Side-chain replacements in a minibinder against a DUF1579 family protein

The target, a DUF1579 family protein from Gemmatimonadota: MMRSLLTLALLLTPAIVMSQSTPPAPPAPLSLFAKLVGEWEGEATAVMGPGARHLLRQTERVEAVAGATAFAVRGRGFEKMADGREQMTFDAFAVIYLDHDHATPRMRTFTMQGGNWADPEFTLTADGYQWSMRDPRAGLIRYEMKFDQEGRWVETGAVSRDDGATWFPIFEMKLRRVK

The starting minibinder, 76 residues long: MEDEFFKQYSPKEQLMFGFFTPKVMGFLITEEDIEEMADYIYEQTKKNNPDMDEEEFEKELEELNDMKDELLEEVS

A model of the two together, with the target as the first chain:
Amino acid sequence: MMRSLLTLALLLTPAIVMSQSTPPAPPAPLSLFAKLVGEWEGEATAVMGPGARHLLRQTERVEAVAGATAFAVRGRGFEKMADGREQMTFDAFAVIYLDHDHATPRMRTFTMQGGNWADPEFTLTADGYQWSMRDPRAGLIRYEMKFDQEGRWVETGAVSRDDGATWFPIFEMKLRRVK
Amino acid sequence: MEDEFFKQYSPKEQLMFGFFTPKVMGFLITEEDIEEMADYIYEQTKKNNPDMDEEEFEKELEELNDMKDELLEEVS
């Protein structure tokens, strides 16, 4: 009776395959954001109204999350005050993910003021991405991102107050990877 | 430049756009920023329109100040 149960160890022979343990690859629509993973620093300029062009030290951190099915982006901007200290005047968080169709990229953003979040229009381009927001008082704001020839993260922003017929530049950042 | 872009708008609209564009972008905007922007717009309006009718200028200034007070209340 017991003889066949001692066969062994068939339960002990299943190979534990020590296969390559590699992180999951991101879904193809999000492959650009895998290239952004890391930490970045550089300069930004922002037009903060008439006569008010501000220079910032900008940092961005990108992490793959949820097994590389989404990406967390944290952006911070620091301005030098008259007394020489830095003040953080921009602190934003974004999640880049796929819609329920597993194919359409989406973005949700959060900013320094609590309860102030947005779901911008978000589109992949041949060499980066574009995202935009509408506000009745601010206008249509559009951002474009690409890598430059030195591999820097370049992102520009412009505003239109005539439904995209004309555009005024309001933002630029150029970042180098630091990690 | 940015002055040429903003000049096409009323003083009230310049202040409104100057506040809400960076706010929607996620920047911190202080009471001091609002006051400085309103003062700049006032002085540029005077400089750019030295012959503006007195009633027209008073109307524009009233609208600018009303917007300033609204924005100061919003950030307080």
């Amino acid at each position: 009776m017991m003889r066949s149960l001692l066969t062994l160890a068939l339960l002990l022979t299943p190979a534990i395959v020590m296969s390559q343990s590699t992180p999951p690859a991101p879904p193809a629509p999000l492959s650009l954001f895998a290239k952004l993973v890391g930490e970045w620093e550089g300069e930004a300029t922002a037009v903060m109204g008439p006569g008010a062009r501000h220079l910032l030290r900008q940092t961005e951190r990108v992490e793959a999350v949820a097994g590389a099915t989404a990406f967390a982006v944290r952006g911070r901007g620091f301005e030098k005050m008259a007394d020489g200290r830095e003040q953080m005047t921009f602190d934003a968080f974004a999640v880049i993910y796929l819609d329920h169709d597993h194919a359409t990229p989406r973005m949700r953003t959060f900013t320094m003021q609590g309860g102030n979040w947005a779901d911008p229009e978000f589109t992949l381009t041949a060499d980066g991405y574009q995202w935009s927001m509408r506000d009745p008082r601010a206008g249509l704001i559009r951002y474009e991102m690409k890598f430059d020839q030195e591999g820097r993260w370049v992102e520009t922003g412009a505003v239109s107050r005539d439904d995209g017929a004309t555009w005024f530049p309001i933002f630029e950042m150029k970042l180098r990877r630091v990690k | 430049m940015e002055d040429e872009f903003f000049k096409q708008y009323s003083p009230k609209e310049q202040l409104m756009f100057g506040f809400f564009t960076p706010k929607v972008m996620g920047f911190l905007i202080t009471e001091e920023d609002i006051e400085e922007m309103a003062d700049y717009i006032y002085e540029q309006t005077k400089k750019n329109n030295p012959d503006m009718d007195e009633e027209e200028f008073e109307k524009e200034l009233e609208e600018l100040n009303d917007m300033k007070d609204e924005l100061l209340e919003e950030v307080s």

The site is a set of target strands and their connecting loops. Binder helix 1 lies against target Arg53, Arg161 and Phe168. Helix 2 sets Val24 and Met25 on a hydrophobic patch including target Met133, Ile141 and Ile170, the following loop reaches target Thr89 and Phe90, and helix 3 covers target Pro50. All structures and binding outcomes here come from prediction, not experiment. The parent is the best design so far, and residues are the binder's unless labelled as the target's.

1. Predicted affinity following p.Phe5Leu, p.Phe20Tyr, p.Met37Leu and p.Tyr40Ala turns out lower. Leu37 lets go of target Pro50, Ala40 only grazes it, and Leu5 no longer reaches target Arg161, while Tyr20 keeps the old ring's contacts. Thinner packing around the proline is a plausible cause, though no replacement is isolated.

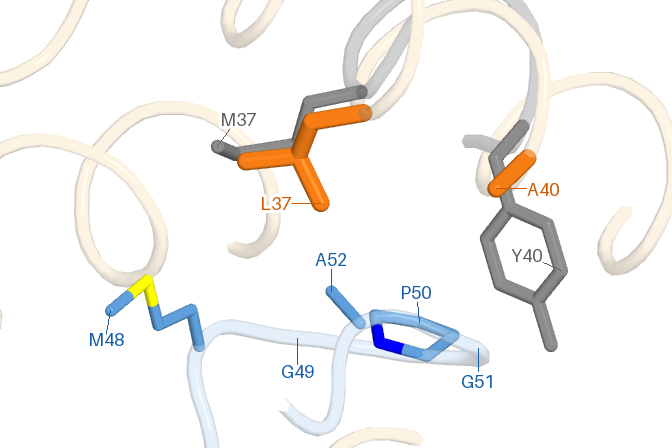
p.Met37Leu and p.Tyr40Ala beside target Gly49, Pro50 and Gly51, with old side chains gray, new ones orange and target residues blue. Here and below, any dashes link polar atoms that lie close in one sampled model; the text counts only contacts that most of the models share.

2. For p.Phe5Ala with p.Phe6Tyr, computed binding is about unchanged relative to the parent. Ala5 loses target Arg161 but still meets target Phe168, and Tyr6 loses target Val47 but stays on target Gly49 and Pro50. A ring at position 5 seems dispensable here.

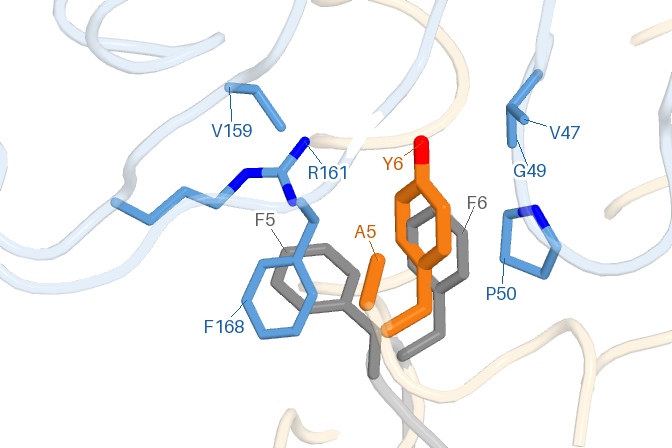
p.Phe6Tyr and p.Phe5Ala near target Val47, Pro50, Arg161 and Phe168.

3. Applied together, p.Gly18Asp, p.Lys23Ile, p.Leu28Glu and p.Tyr40Trp are predicted to be strongly detrimental to binding. Ile23 cannot make lysine's hydrogen bond to target Gln113, and Glu28 shifts its packing from target Thr89 to target Met112. Trp40 keeps tyrosine's contacts, but Asp18 now presses against target Gly49 and Pro50, and Met37 and Ile41 lose that proline. Placing carboxylates against nonpolar surface may be costly, since they must shed water.

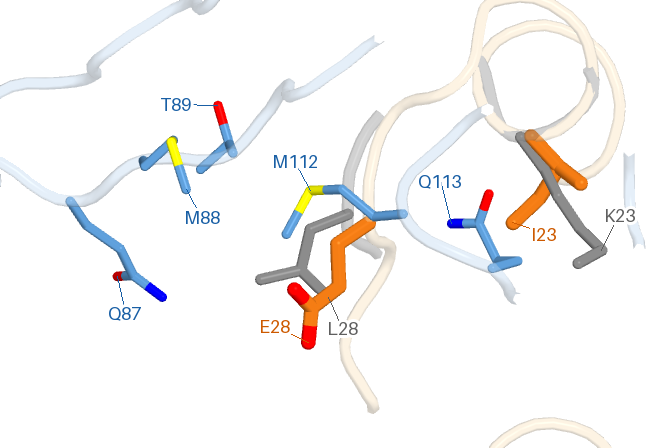
p.Leu28Glu and p.Lys23Ile near target Thr89, Met112 and Gln113.

4. Modelled affinity following p.Phe6Asp and p.Tyr40Lys turns out about the same. Asp6 has no lasting contact, and Glu2 loses its salt bridge to target Arg53. Possibly in compensation, Phe5 moves onto target Pro50 and Gly51, while Lys40 trades ring packing for a hydrogen bond to that glycine's backbone.

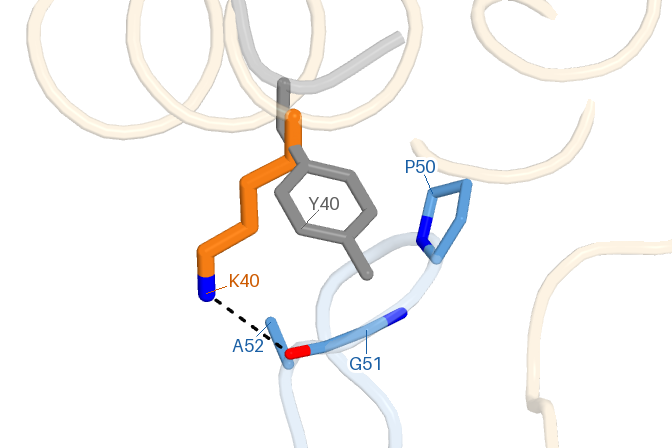
p.Tyr40Lys beside target Pro50, Gly51 and Ala52.

5. With p.Glu2Asp and p.Phe17Glu, predicted binding is roughly level with the parent's. The shorter Asp2 still pairs with target Arg53. Glu17 gives up packing against target Arg137 and gains a salt bridge to target Arg161, apparently an even exchange. The starting design remains the parent.

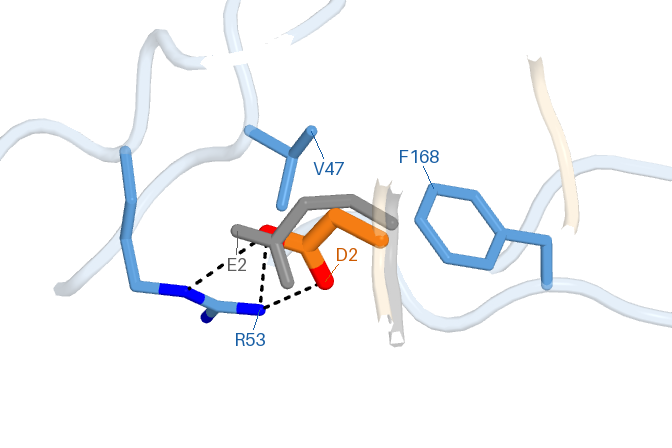
p.Glu2Asp among target Val47, Arg53 and Phe168.

6. In this binder, p.Phe5Tyr and p.Phe27Met are predicted to benefit binding. Tyr5 hydrogen-bonds to target Arg161, where phenylalanine only packed. Met27 keeps target Met48, Leu56 and Phe90 but loses target Ala46 and Phe171. The new bond or methionine's flexible fit could be responsible, and both replacements are carried forward.

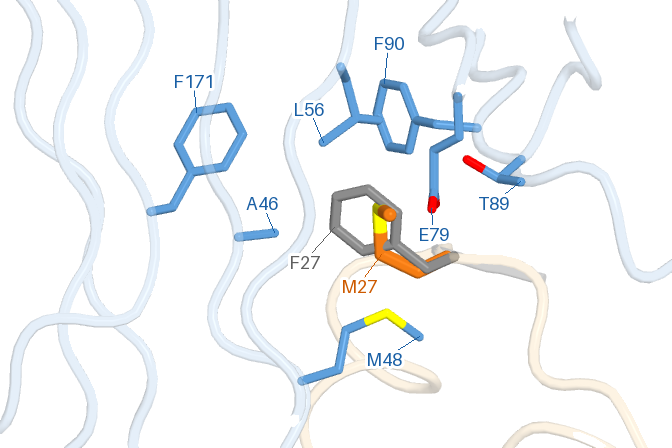
p.Phe27Met among target Ala46, Met48, Leu56, Phe90 and Phe171.

7. Computed affinity following p.Met1Asn, p.Phe17Val, p.Phe20Tyr and p.Pro22Ser turns out higher. Ser22 adds a hydrogen bond to the backbone of target Met48, which proline, lacking a donor, could only lean against. Val17 and Tyr20 keep their predecessors' contacts, and Asn1 hardly engages. Elsewhere, Asp3 bonds to the backbone of target Gly51, and Tyr9 takes over from Tyr5 and Thr21 in bonding to target Arg161. This rearranged polar network may explain the gain. All four replacements enter the new parent.

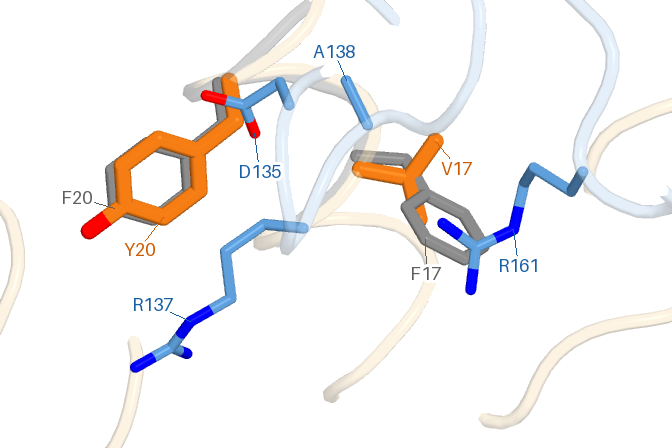
p.Phe20Tyr and p.Phe17Val near target Arg137, Ala138 and Arg161.

8. For p.Glu2Asp, p.Phe6His, p.Phe19Ile and p.Met27Leu, predicted binding is greatly weakened relative to the parent. This time Asp2 disengages, losing the salt bridge to target Arg53. His6 loses target Gly49, branched Leu27 loses target Leu56, and Ile19 remains marginal. Helix 1 seems to loosen, although variant 5 shows that aspartate can be tolerated in another setting.

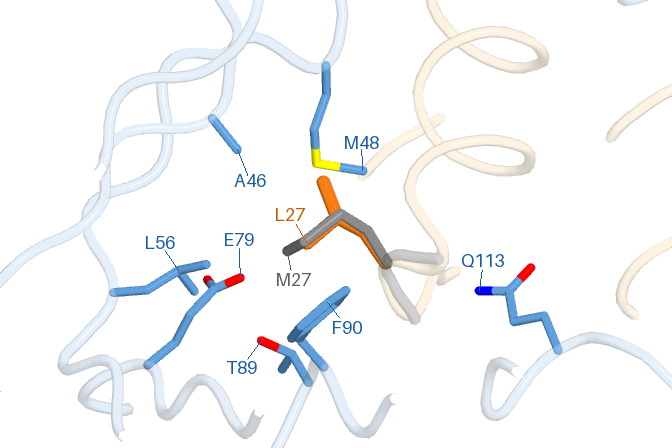
p.Met27Leu among target Met48, Leu56 and Phe90.

9. Applied to the parent, p.Tyr5Phe and p.Met16Glu are predicted to be about neutral for binding. Phe5 adds packing against target Val159 and Arg161, and Glu16 adds a salt bridge to target Arg137, while Tyr9 loses its hydrogen bond. The changes may cancel, and ion pairs often earn little where water competes.

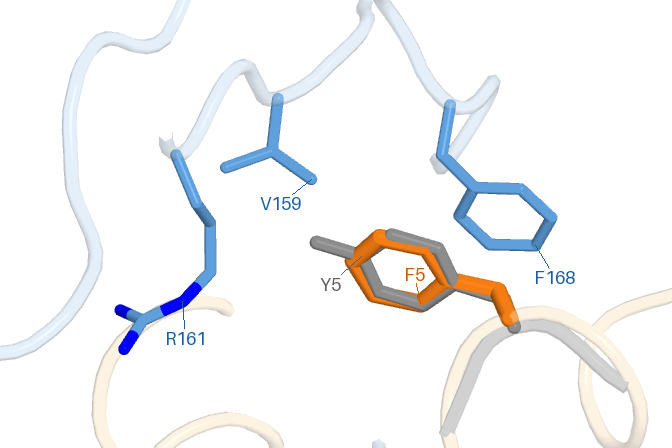
p.Tyr5Phe beside target Val159, Arg161 and Phe168.

10. Expected affinity following p.Phe6Met, p.Tyr20Ser, p.Ser22Arg and p.Leu28Phe turns out far lower. Arg22 forfeits the bond to the backbone of target Met48, Met6 loses target Gly49, and Phe28 packs against target Met112 instead of target Thr89. Ser20 gains a hydrogen bond to target Arg137, but Lys23 now lies close to that like charge. Both the lost bond and the repulsion could contribute.

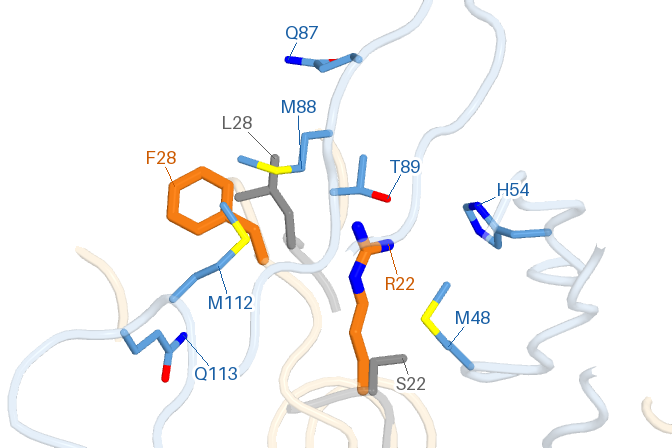
p.Leu28Phe and p.Ser22Arg near target Met48, Thr89 and Met112.

11. With p.Tyr5Phe and p.Lys23Leu, modelled binding is essentially unchanged from the parent. Phe5 picks up target Val159, and Leu23 rests on target Gln113, which lysine only brushes in this parent. Position 23 apparently needs no positive charge.

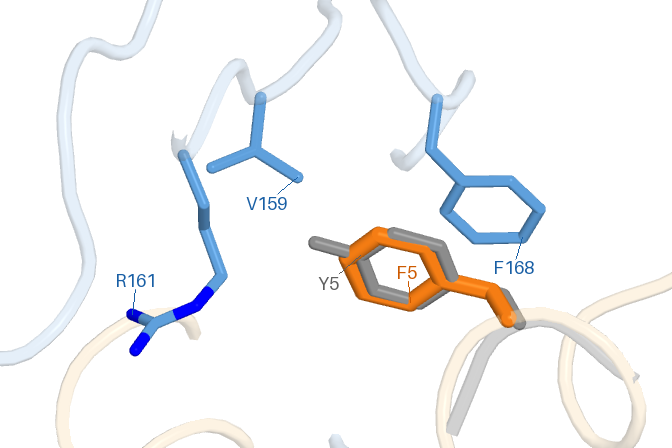
p.Tyr5Phe with target Val159, Arg161 and Phe168.

12. In this binder, p.Glu2Pro and p.Phe6His are predicted to harm binding severely. Pro2 retains target Val47 but loses target Phe168 and the salt bridge to target Arg53, and His6 comes away from the target. The hydrogen bonds from Asp3 and Tyr9 also disappear, suggesting that helix 1 as a whole sits less well.

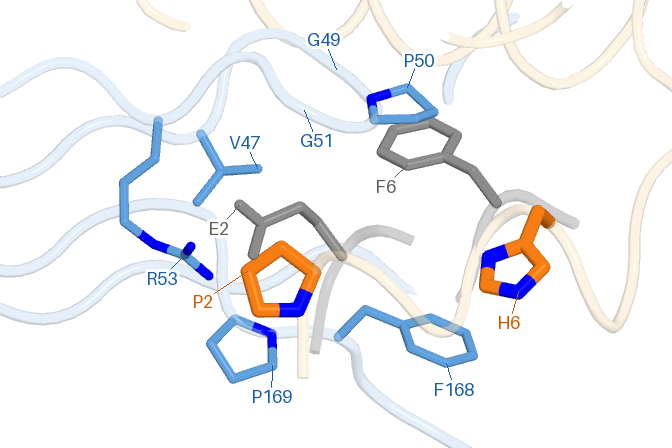
p.Glu2Pro and p.Phe6His near target Val47, Pro50, Arg53 and Phe168.

13. Predicted affinity following p.Tyr5Thr, p.Ser22Thr, p.Lys23Glu and p.Met25Ile turns out much lower. Despite its hydroxyl, Thr22 loses the bond to target Met48. Ile25 exchanges target Ala46 and Ile170 for target Phe90 and Tyr143, Thr5 scarcely reaches target Phe168, and Glu23 stays peripheral. Branching close to the backbone at positions 22 and 25 may disturb the seating of helix 2.

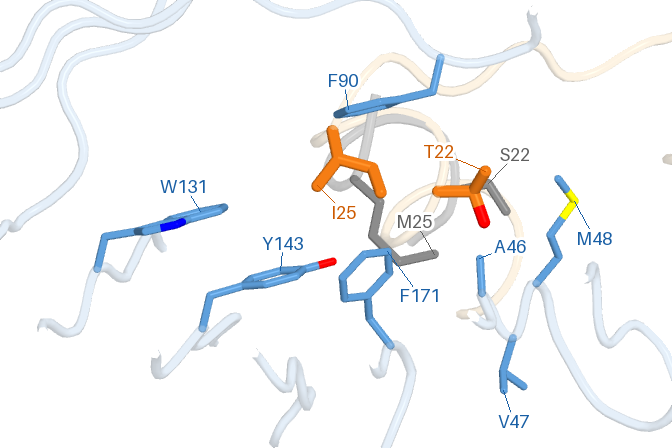
p.Met25Ile and p.Ser22Thr among target Ala46, Met48, Phe90 and Tyr143.

14. For p.Tyr5Phe with p.Met27Phe, computed binding stays close to the parent's. Phe27 regains target Ala46 and Phe171, and Phe5 adds target Val159 and Arg161, while Asp3 loses its bond and Met25 leaves target Ala46. This undoes variant 6 with no evident penalty, which the contacts do not fully explain.

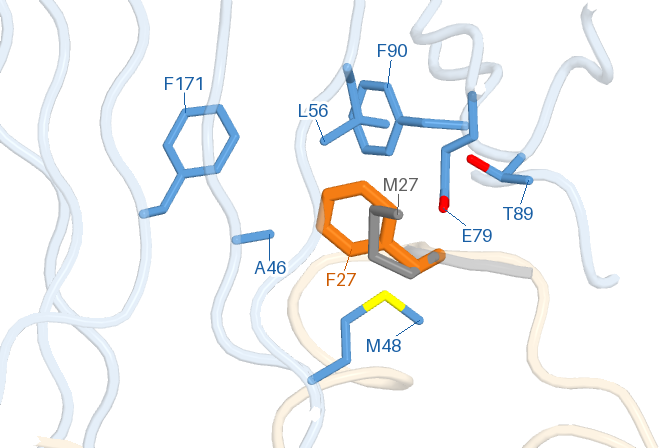
p.Met27Phe among target Ala46, Met48, Leu56, Phe90 and Phe171.

15. Applied together, p.Tyr5Phe, p.Phe6Leu, p.Met27Phe and p.Tyr40Phe are predicted to be highly detrimental to binding. Variant 14 tolerates the replacements at 5 and 27, so suspicion falls on the other two. Phe40 keeps tyrosine's contacts, whereas Leu6 loses target Gly49, and the Asp3 and Tyr9 hydrogen bonds vanish. Position 6 looks the likelier cause, though the missing hydroxyl at 40 cannot be excluded.

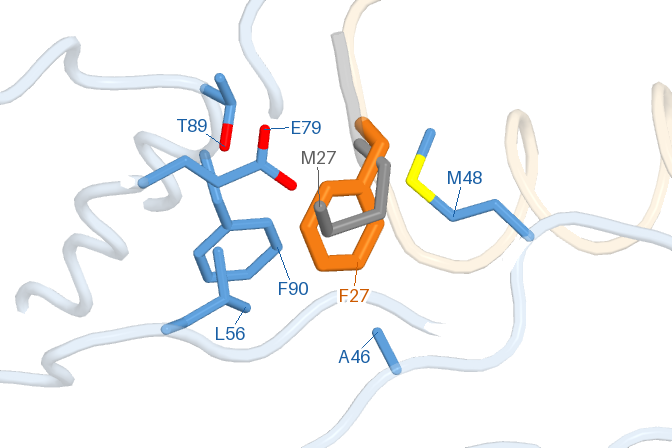
p.Met27Phe beside target Ala46, Met48, Leu56 and Phe90.

16. Modelled affinity following p.Met25Leu and p.Gly26Glu turns out lower. Leu25 keeps target Ile170 and swaps target Ala46 for target Met48 and Phe171. Where glycine made only glancing contact, Glu26 meets target Phe90 and hydrogen-bonds to target Thr111. Yet Asp3 loses its bond, and Glu2 and Tyr9 lose some packing, so the local gains may come at the expense of helix 1.

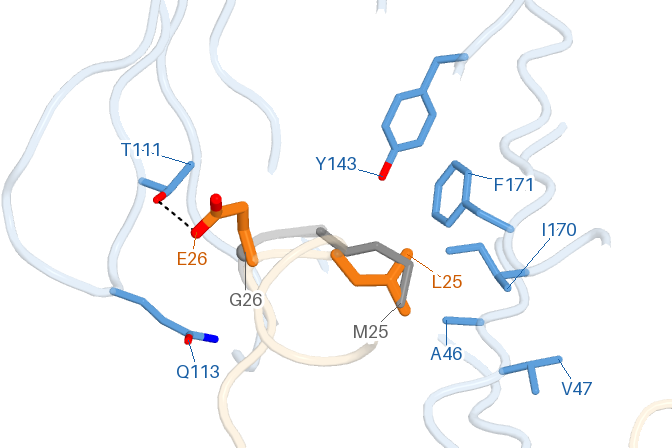
p.Met25Leu and p.Gly26Glu near target Ala46, Thr111, Ile170 and Phe171.

The best design by prediction is variant 7, which carries p.Met1Asn, p.Phe5Tyr, p.Phe17Val, p.Phe20Tyr, p.Pro22Ser and p.Phe27Met: NEDEYFKQYSPKEQLMVGFYTSKVMGMLITEEDIEEMADYIYEQTKKNNPDMDEEEFEKELEELNDMKDELLEEVS

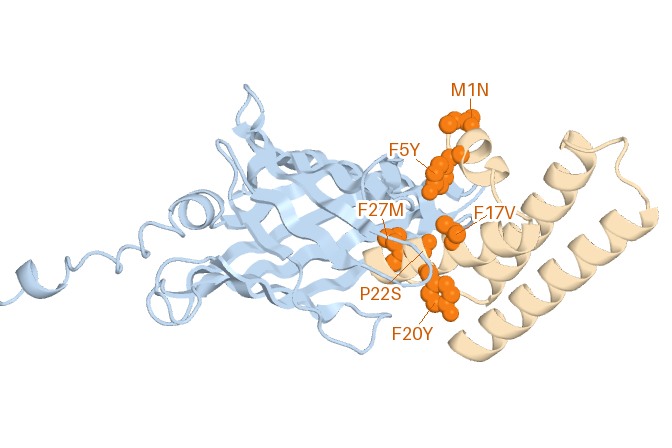
The final complex, with the target pale blue, the binder pale orange and side chains that differ from the start as orange spheres.

The predictions favor a hydrophobic centre edged by hydrogen bonds to the target's backbone, although each preference is inferred from grouped replacements. In the confidently modelled final interface, Val24 rests on target Met133 and Ile141, unbranched Met25 spans target Ala46 and Ile170, and Leu28 pairs backbones with target Thr89. Position 27 suits methionine or phenylalanine, both of which reach target Leu56, and position 22 suits a small donor, serine, facing the backbone of target Met48.

Around that centre, they favor glutamate at 2 against target Arg53, Asp3 and Tyr9 bonding to target Gly51 and Arg161, and Phe6, Tyr40 and Ile41 around target Pro50. Phe6 is replaceable in the starting design, but every variant that alters it in the final parent fares far worse. Positions 5, 16, 17 and 23 allow some latitude. The predictions argue against larger or branched side chains at 22, branched ones at 25, acids at 18, 26 or 28, and added contacts that come at the cost of existing ones on helix 1.